Student: A methionine on one of the target's helices sits among several aromatic side chains of this nanobody, so I'd like to start there. The target is a DUF4176 domain-containing protein from Paenibacillus.

Target sequence: MKMALLPIGSIVQILGGEKRVMIYGRLQQQVETGQIWDYISCLYPEGNQSPDQSYMFNHDQIEQIHFTGYQDMEELSYRQWLEGIKEEMKQEK

Starting nanobody: QWQLVESGGGLVQAGGSLRLSCTASGFTLSDDFMGWYRQTAGNEREWVAFIDIYGNTNYADSVKGRFTISRDNAKNTVYLQMNSLKPEDTAVYYCAALDVDEDDYPSNSKLYWGQGTPVTVSS

This is the structural model for those sequences.
């Protein structure tokens, strides 16, 4: 399968959302539930102002990509590491 | 001592082709992610191409369809085939290696650089 994760710094609109968000983390665990999400984000352009203003979502919830974040060799290698972790999680029961 | 040595740069007319090579000594490239960057005077190095340990590739939009990265693990060498060259491709080209520690990534990853090979594309 092709890699699906966006680089950090990407700006997207989530299905049903009114405001855009900026992705600042990937494969993030939600503390309260233990659920692993593809992305953690903050409101664009406000930024990460408090823990209560973070939004976690999966890639299939993206309605539109407004900006793809910076990518280079370091980002691409880390992205592939994360995709490997996602694949391992699919193998668990 | 390990090092990366680039070769194959030079002067070429627009529309022409060059093939850059990057050979490692002192370590084995097959265990590393490899890439090419380029730099013009007064600017930051710009990522150009990437190849992982499995052979999957990625390219910057500015070179996609014109440049091809490949590796020959038997020769401990990575190549950048540059076709349909344009004057804006003029730069010093750097080979880069990223050592990936599967047990402790990303805390142990580090970029390693060659000394660069200059490419001039004349109009």
């Amino acid at each position: 399968m092709k890699m699906a994760l966006l680089p950090i710094g990407s700006i997207v609109q989530i299905l049903g959302g009114e405001k855009r968000v900026m992705i600042y983390g990937r494969l993030q665990q939600q503390v309260e539930t233990g659920q692993i999400w593809d992305y953690i984000s903050c409101l664009y352009p406000e930024g990460n102002q408090s823990p209560d203003q973070s939004y976690m979502f999966n890639h299939d919830q993206i309605e539109q990509i407004h900006f793809t974040g910076y990518q280079d060799m370091e980002e691409l290698s880390y992205r592939q590491w994360l995709e490997g972790i996602k694949e391992e999680m699919k193998q668990e029961k | 001592q390990w090092q990366l040595v680039e070769s194959g740069g030079g002067l070429v007319q627009a529309g022409g082709s060059l093939r850059l090579s990057c050979t490692a000594s002192g370590f084995t490239l097959s265990d590393d992610f490899m890439g090419w960057y380029r730099q013009t005077a007064g600017n930051e190095r710009e990522w150009v191409a990437f190849i992982d340990i499995y052979g999957n590739t990625n390219y910057a939009d500015s070179v996609k369809g014109r440049f091809t990265i490949s590796r020959d693990n038997a020769k401990n060498t990575v190549y950048l085939q540059m076709n349909s060259l344009k004057p804006e491709d003029t730069a010093v080209y750097y080979c880069a290696a990223l050592d990936v520690d599967e047990d402790d990534y990303p805390s142990n990853s580090k970029l390693y650089w060659g000394q660069g090979t200059p490419v001039t594309v004349s109009s």

Tutor: That is M73. Every structure and outcome here is a prediction, with no experiment behind it. Numbering runs sequentially along each chain, without an antibody scheme. Residues Q71 through W81 are the target's, and all others we discuss are the binder's.

Initially, M73 meets framework residues Y37 and W47, along with F50 in CDR2 and L111 in CDR3. Farther along the helix, Y105 lies against Y78 and W81.

Student: The first variant has F to E at position 33, E to R at 102 and D to E at 104. What happens?

Tutor: F33, in CDR1, rests against S77 and Q80. In CDR3, E102 only grazes W81 and D104 has no lasting contact. The variant ranks better and becomes the working design. E33 and R102 both hydrogen-bond to S77, and R102 lies along Y78 and W81, though Y37 and Y105 lose bonds to the target's backbone. Giving the serine hydroxyl new partners plausibly helps, but no substitution is isolated.

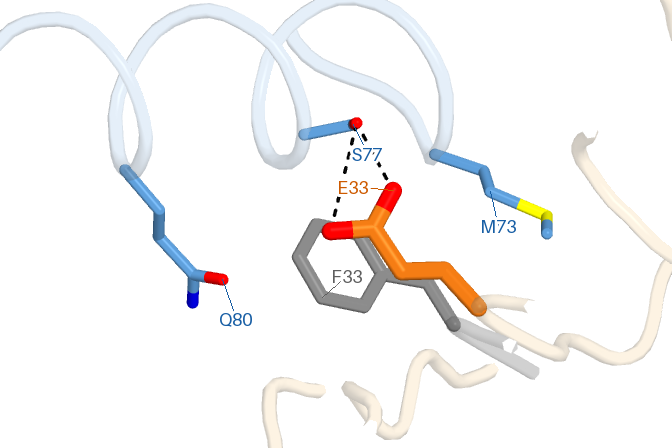
F to E at position 33 beside M73, S77 and Q80, with the old side chain gray, the new one orange and target residues blue. The close-ups each come from a single predicted structure, whose polar contacts are dashed; a bond that most other predictions lack is treated as absent in the text.

Student: What about D to P at position 52, N to D at 58 and L to D at 98?

Tutor: In CDR2, D52 brushes Q80 and N58 meets L76, while L98 in CDR3 covers M73 and E74. Predicted binding is reduced. P52 touches Q80, D58 keeps L76, and D98 trades its packing for a hydrogen bond to S77. R102 loses its contacts, which may matter, as may putting a charge beside the greasy methionine.

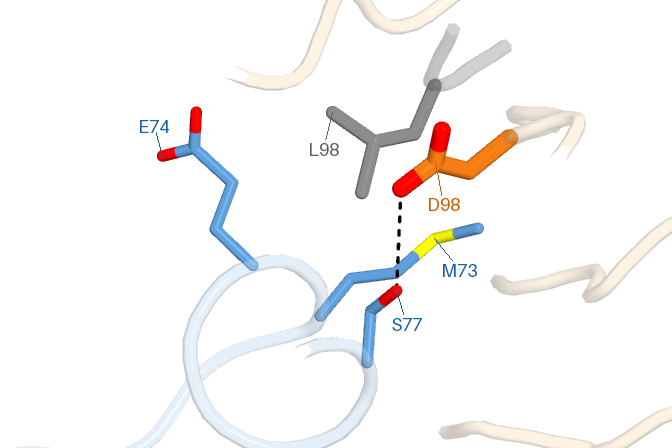
L to D at position 98, with target M73, E74 and S77.

Student: And G to Y at position 35, F to A at 50 and R to W at 102?

Tutor: G35 scarcely reaches M73, F50 spans M73, L76, S77 and Q80, and R102 engages S77, Y78 and W81. This ranks far worse, with no reliable placement on the target. Alanine may leave a hollow, or tyrosine may crowd M73, but there are no contacts to judge by.

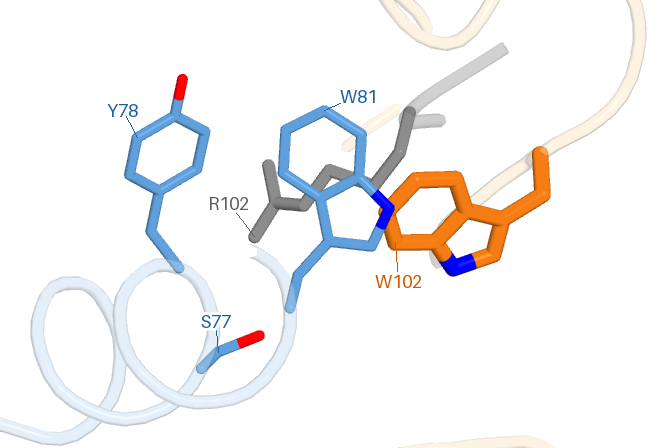
R to W at position 102, laid onto the earlier design's pose, with target S77, Y78 and W81.

Student: How about E to T at position 33, F to W at 50 and S to F at 109?

Tutor: E33 hydrogen-bonds to S77, F50 lies across the helix, and S109 in CDR3 skims E74. By the model, this variant is far less likely to bind, and its position is uncertain. Bulkier rings may not fit, or threonine may fall short of S77.

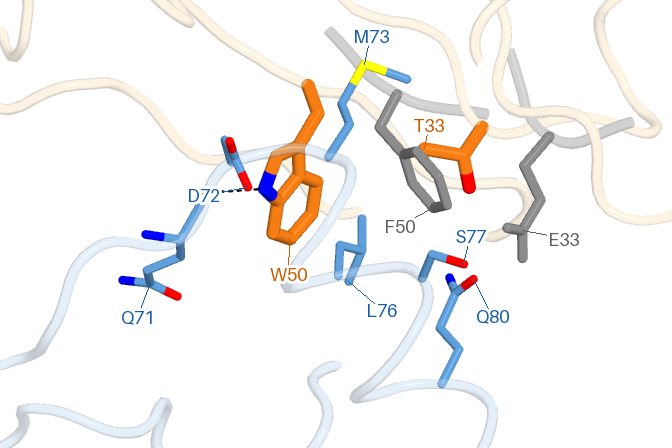
F to W at position 50 and E to T at 33, near target M73, L76, S77 and Q80.

Student: What comes of F to L at position 50, S to G at 107 and L to F at 111?

Tutor: F50 and L111 both contact M73, L111 also meets E74, and S107 lightly touches Y78. The set is predicted to be severely damaging, and no convincing complex emerges. Positions 50 and 111 both stay hydrophobic, so shape may matter, although glycine could also loosen CDR3.

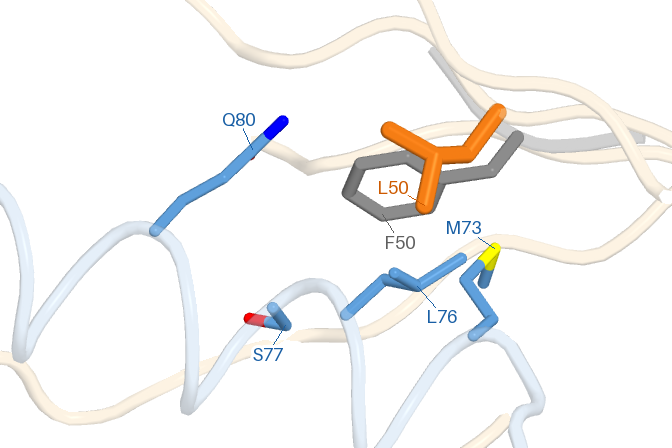
F to L at position 50, with target M73, L76, S77 and Q80.

Student: Next is L to V at position 98, R to Y at 102 and S to G at 107.

Tutor: L98 sits against M73 and E74, R102 bonds to S77 beside the target's aromatic rings, and S107 grazes Y78. Predicted binding is greatly reduced, and there is no trustworthy arrangement to explain why. F50 is intact, so CDR3 changes alone can evidently upset the prediction.

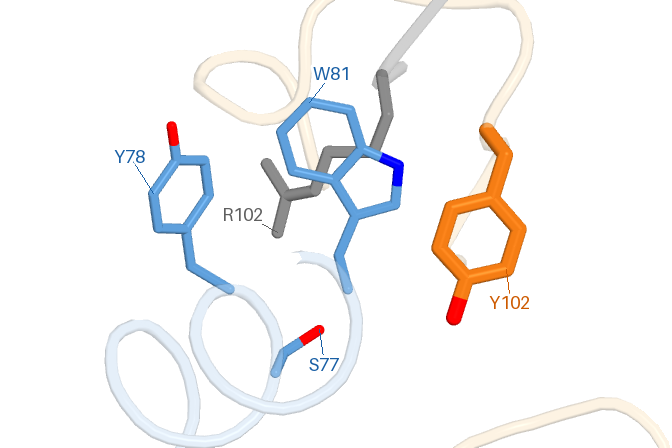
R to Y at position 102, with target S77, Y78 and W81.

Student: What about D to Q at position 32, R to K at 102 and E to D at 104?

Tutor: Of these, only R102 steadily touches the target, at S77, Y78 and W81. The substitutions are predicted to be tolerated, ranking about level, so the working design stays. K102 hydrogen-bonds to S77 and, through its own backbone, to W81, while Y105 takes over Y78. Another long, positive side chain seems able to do much the same job.

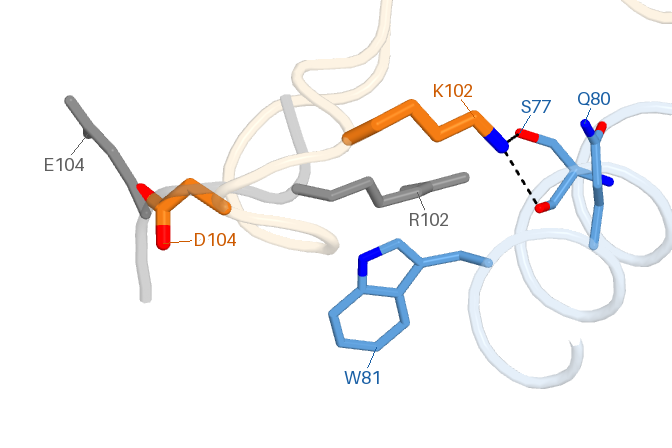
R to K at position 102 and E to D at 104, with the old binder laid onto the new pose beside target S77, Q80 and W81.

Student: And L to Y at position 98 with R to F at 102?

Tutor: L98 covers M73 and E74, and R102 reaches S77, Y78 and W81. The pair ranks worse. Y98 keeps leucine's partners and adds S77, but F102 holds only W81. A phenyl ring cannot donate a hydrogen bond to serine, which may be the cost, though tyrosine's bulk could contribute.

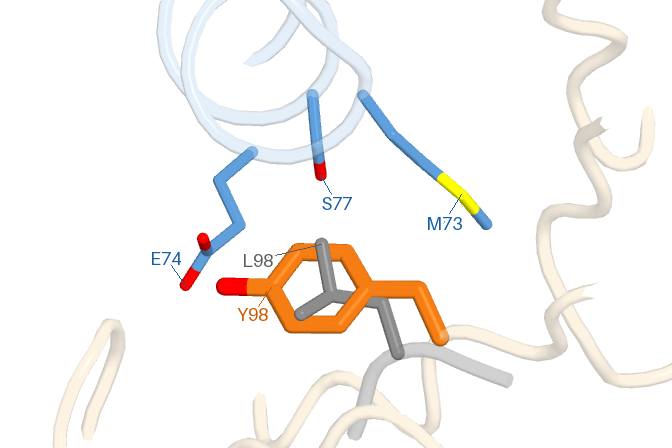
L to Y at position 98, with target M73, E74 and S77.

Student: How do E to H at position 33, S to Y at 109 and L to E at 111 fare?

Tutor: Beforehand, E33 bonds to S77, S109 hardly meets E74, and L111 rests on M73 and E74. The model makes this variant less likely to bind. Y109 gains contact with E74, but neither H33 nor R102 bonds to S77, and E111 has no steady partner. A carboxylate probably suits neither the methionine nor its acidic neighbor.

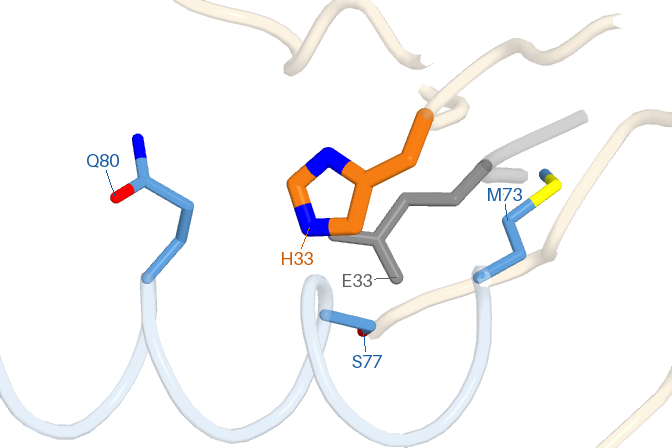
E to H at position 33, with target M73, S77 and Q80.

Student: What about N to F at position 58 and L to I at 111?

Tutor: N58 touches L76, and L111 touches M73 and E74. Predicted binding is improved, and both substitutions enter the working design. F58 covers L76 and takes over Q80 from F50, while I111 keeps leucine's partners. Nearby, Y37 regains its bond to the M73 backbone, A96 meets M73, and S109 hydrogen-bonds to E74. Broader hydrophobic cover and a snugger fit around the methionine could both contribute.

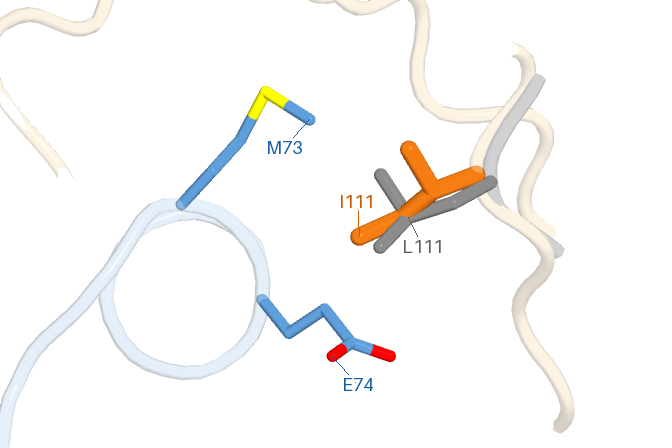
L to I at position 111, with target M73 and E74.

Student: Then G to D at position 35 and D to S at 52?

Tutor: G35 and D52 make only glancing contact, with M73 and Q80 respectively. The variant ranks far worse. S52 and N56 hydrogen-bond to Q80, but D35 now presses on M73 and W47 loses that contact. Burying a charge there likely costs more than the new bonds repay.

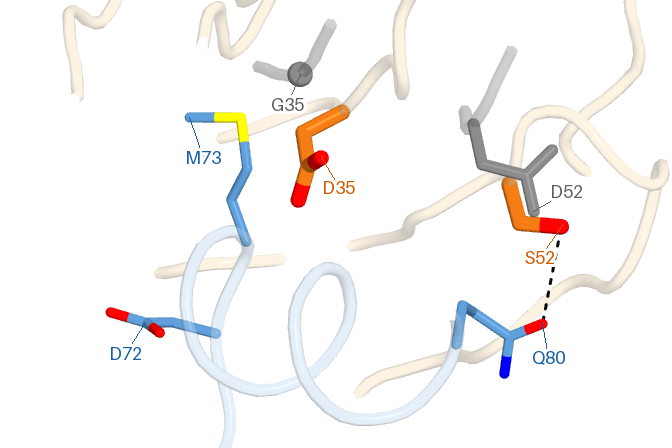
G to D at position 35 and D to S at 52, with target D72, M73 and Q80.

Student: What follows from D to Y at position 32, Y to R at 54 and R to W at 102?

Tutor: D32 and Y54 have no stable target contact, while R102 engages S77, Y78 and W81. This combination is predicted to be advantageous and becomes the working design. W102 keeps the S77 hydrogen bond and packs against all three residues, and D52 bonds to Q80. Indole offers both a broad ring and an NH donor, a plausible explanation, though Y32 and R54, still without steady contacts, could act indirectly. The earlier poor result with W102 therefore probably reflects the changes accompanying it.

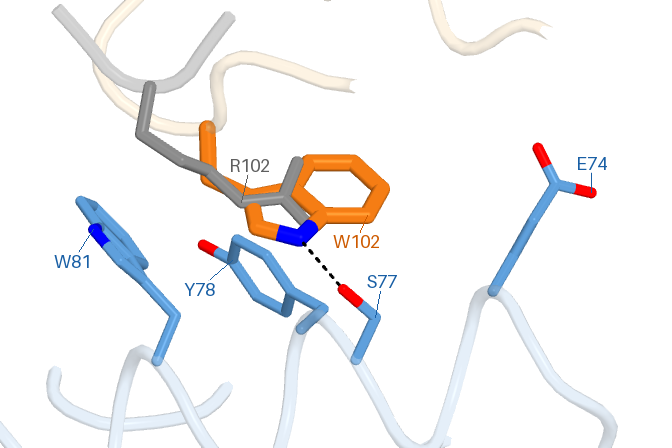
R to W at position 102, with target E74, S77, Y78 and W81.

Student: And E to F at position 33, F to N at 58 and W to E at 102?

Tutor: E33 and W102 share S77, W102 also meets Y78 and W81, and F58 covers L76 and Q80. Predicted binding is sharply reduced. F33 rests on S77 and Q80, N58 retains only L76, and E102 makes just a backbone hydrogen bond to W81. Y105 steps in at S77, apparently without making up for the losses.

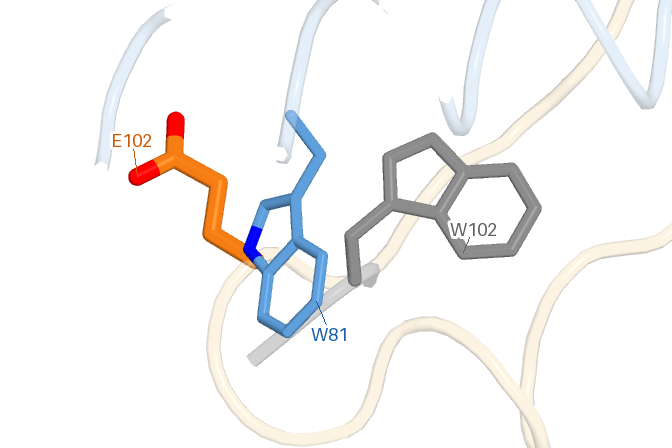
W to E at position 102, with the old binder laid onto the new pose beside target W81.

Student: What if E33 stays, with only F to N at position 58 and W to E at 102?

Tutor: F58 again starts on L76 and Q80, and W102 on S77, Y78 and W81. This also ranks far worse. N58 touches only L76, and E102 has no lasting contact, though Y105 meets Y78 and W81. The drop thus needs no change at 33, and lost aromatic packing is a likely cause.

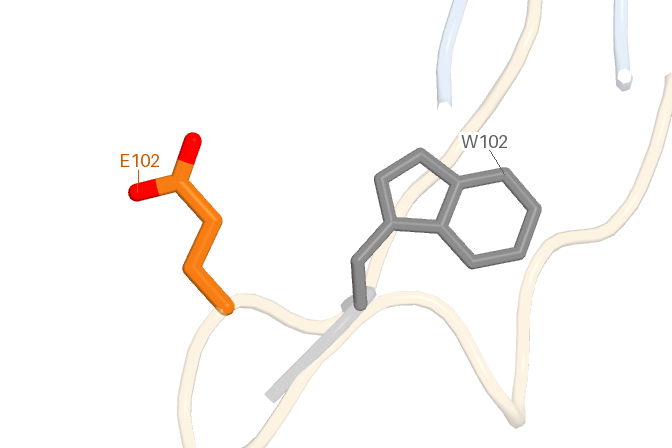
W to E at position 102, with the old binder laid onto the new pose.

Student: How about L to R at position 98 and I to Y at 111?

Tutor: Both old residues lie against M73, and L98 also meets E74. Binding is less likely, by the model. Both replacements still touch M73, and R98 forms a salt bridge with E74, so the contacts don't explain the decline. Perhaps compact aliphatic side chains fit here more comfortably.

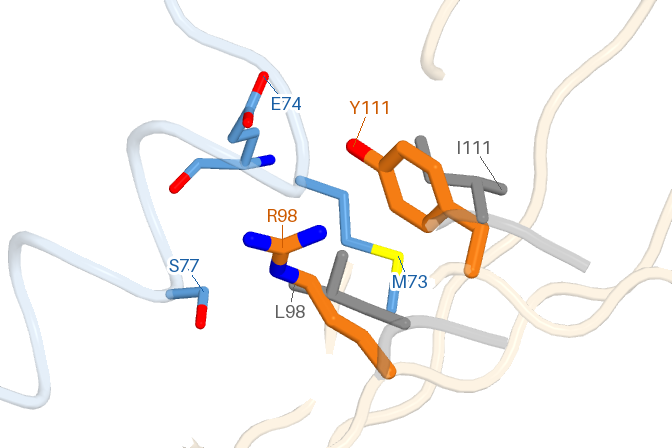
L to R at position 98 and I to Y at 111, with target M73, E74 and S77.

Student: What about E to N at position 33, F to V at 50 and A to G at 96?

Tutor: E33 bonds to S77, F50 spans M73, L76 and S77, and A96 touches M73. Together the substitutions are predicted to be highly damaging, leaving no dependable pose. All three shorten side chains, which may leave the helix poorly supported.

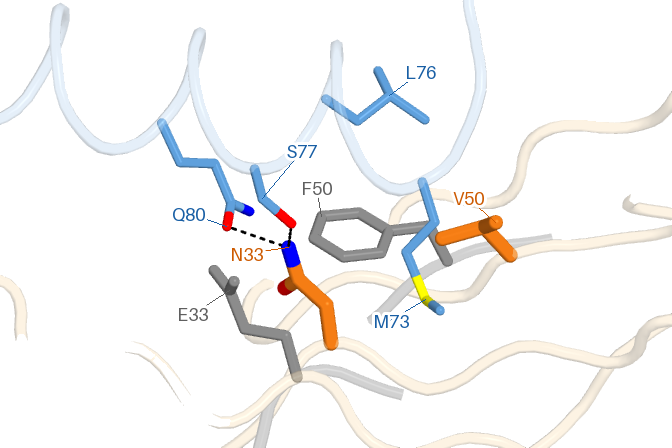
F to V at position 50 and E to N at 33, with target M73, L76, S77 and Q80.

Student: And F to N at position 58, V to T at 100 and W to P at 102?

Tutor: F58 covers L76 and Q80, V100 in CDR3 skims S77, and W102 holds S77, Y78 and W81. It ranks far worse, and the binder shifts. N58 keeps L76, T100 still skims S77, and P102 only brushes W81. Proline lacks both indole's surface and its donor, and may also bend the loop.

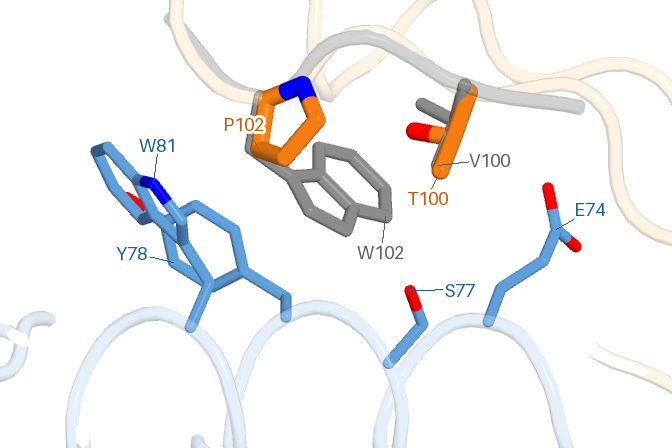
W to P at position 102 and V to T at 100, with target E74, S77, Y78 and W81.

Student: What happens with F to I at position 50 and F to T at 58?

Tutor: The rings share L76, with F50 also on M73 and S77, and F58 on Q80. Predicted binding is much reduced. The binder moves, I50 keeps only M73, T58 keeps only L76, and D52 loses its bond to Q80. Smaller, branched side chains seem unable to span the helix as the two rings do.

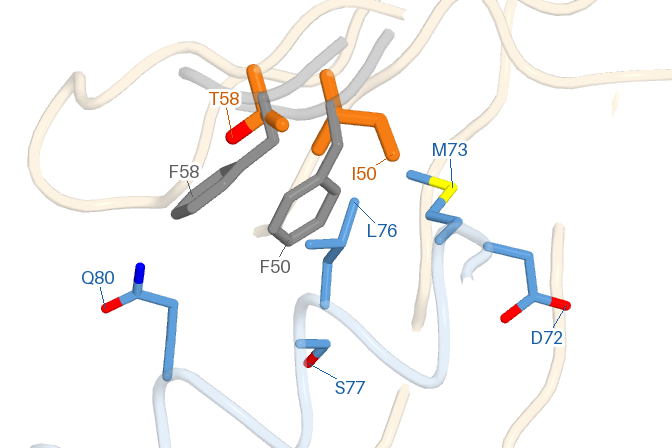
F to I at position 50 and F to T at 58, near target M73, L76, S77 and Q80.

Student: Which design comes out best overall?

Tutor: The working design, carrying Y32, E33, R54, F58, W102, E104 and I111. It ranks far better than the start, though confidence in its predicted interface is only moderate.

Its sequence: QWQLVESGGGLVQAGGSLRLSCTASGFTLSDYEMGWYRQTAGNEREWVAFIDIRGNTFYADSVKGRFTISRDNAKNTVYLQMNSLKPEDTAVYYCAALDVDWDEYPSNSKIYWGQGTPVTVSS

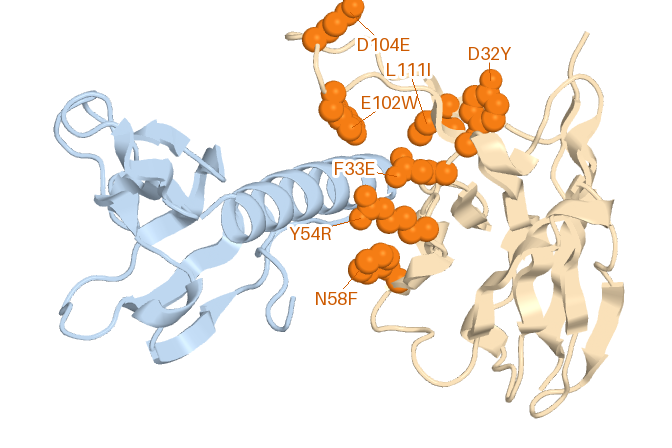
The final complex, with the target pale blue, the binder pale orange and side chains that differ from the start as orange spheres.

Student: So what does this target want from a binder?

Tutor: The predictions favor a close, uncharged enclosure for the target's M73, built from Y37, W47, F50, A96, L98 and I111, with Y37 also bonding to its backbone. They favor phenylalanines at 50 and 58 over L76, and glutamate at 33 as a partner for S77. At 102 they favor a side chain that can both hydrogen-bond to S77 and lie against W81: arginine and lysine serve, and the best design has tryptophan. D52 and S109 add hydrogen bonds to Q80 and E74.

They disfavor charges beside M73 at 35, 98 or 111, large rings at 98 or 111, and glutamate or proline at 102. Every variant replacing F50 ranks far worse. Because the substitutions always come in groups, each of these single-position preferences remains an inference.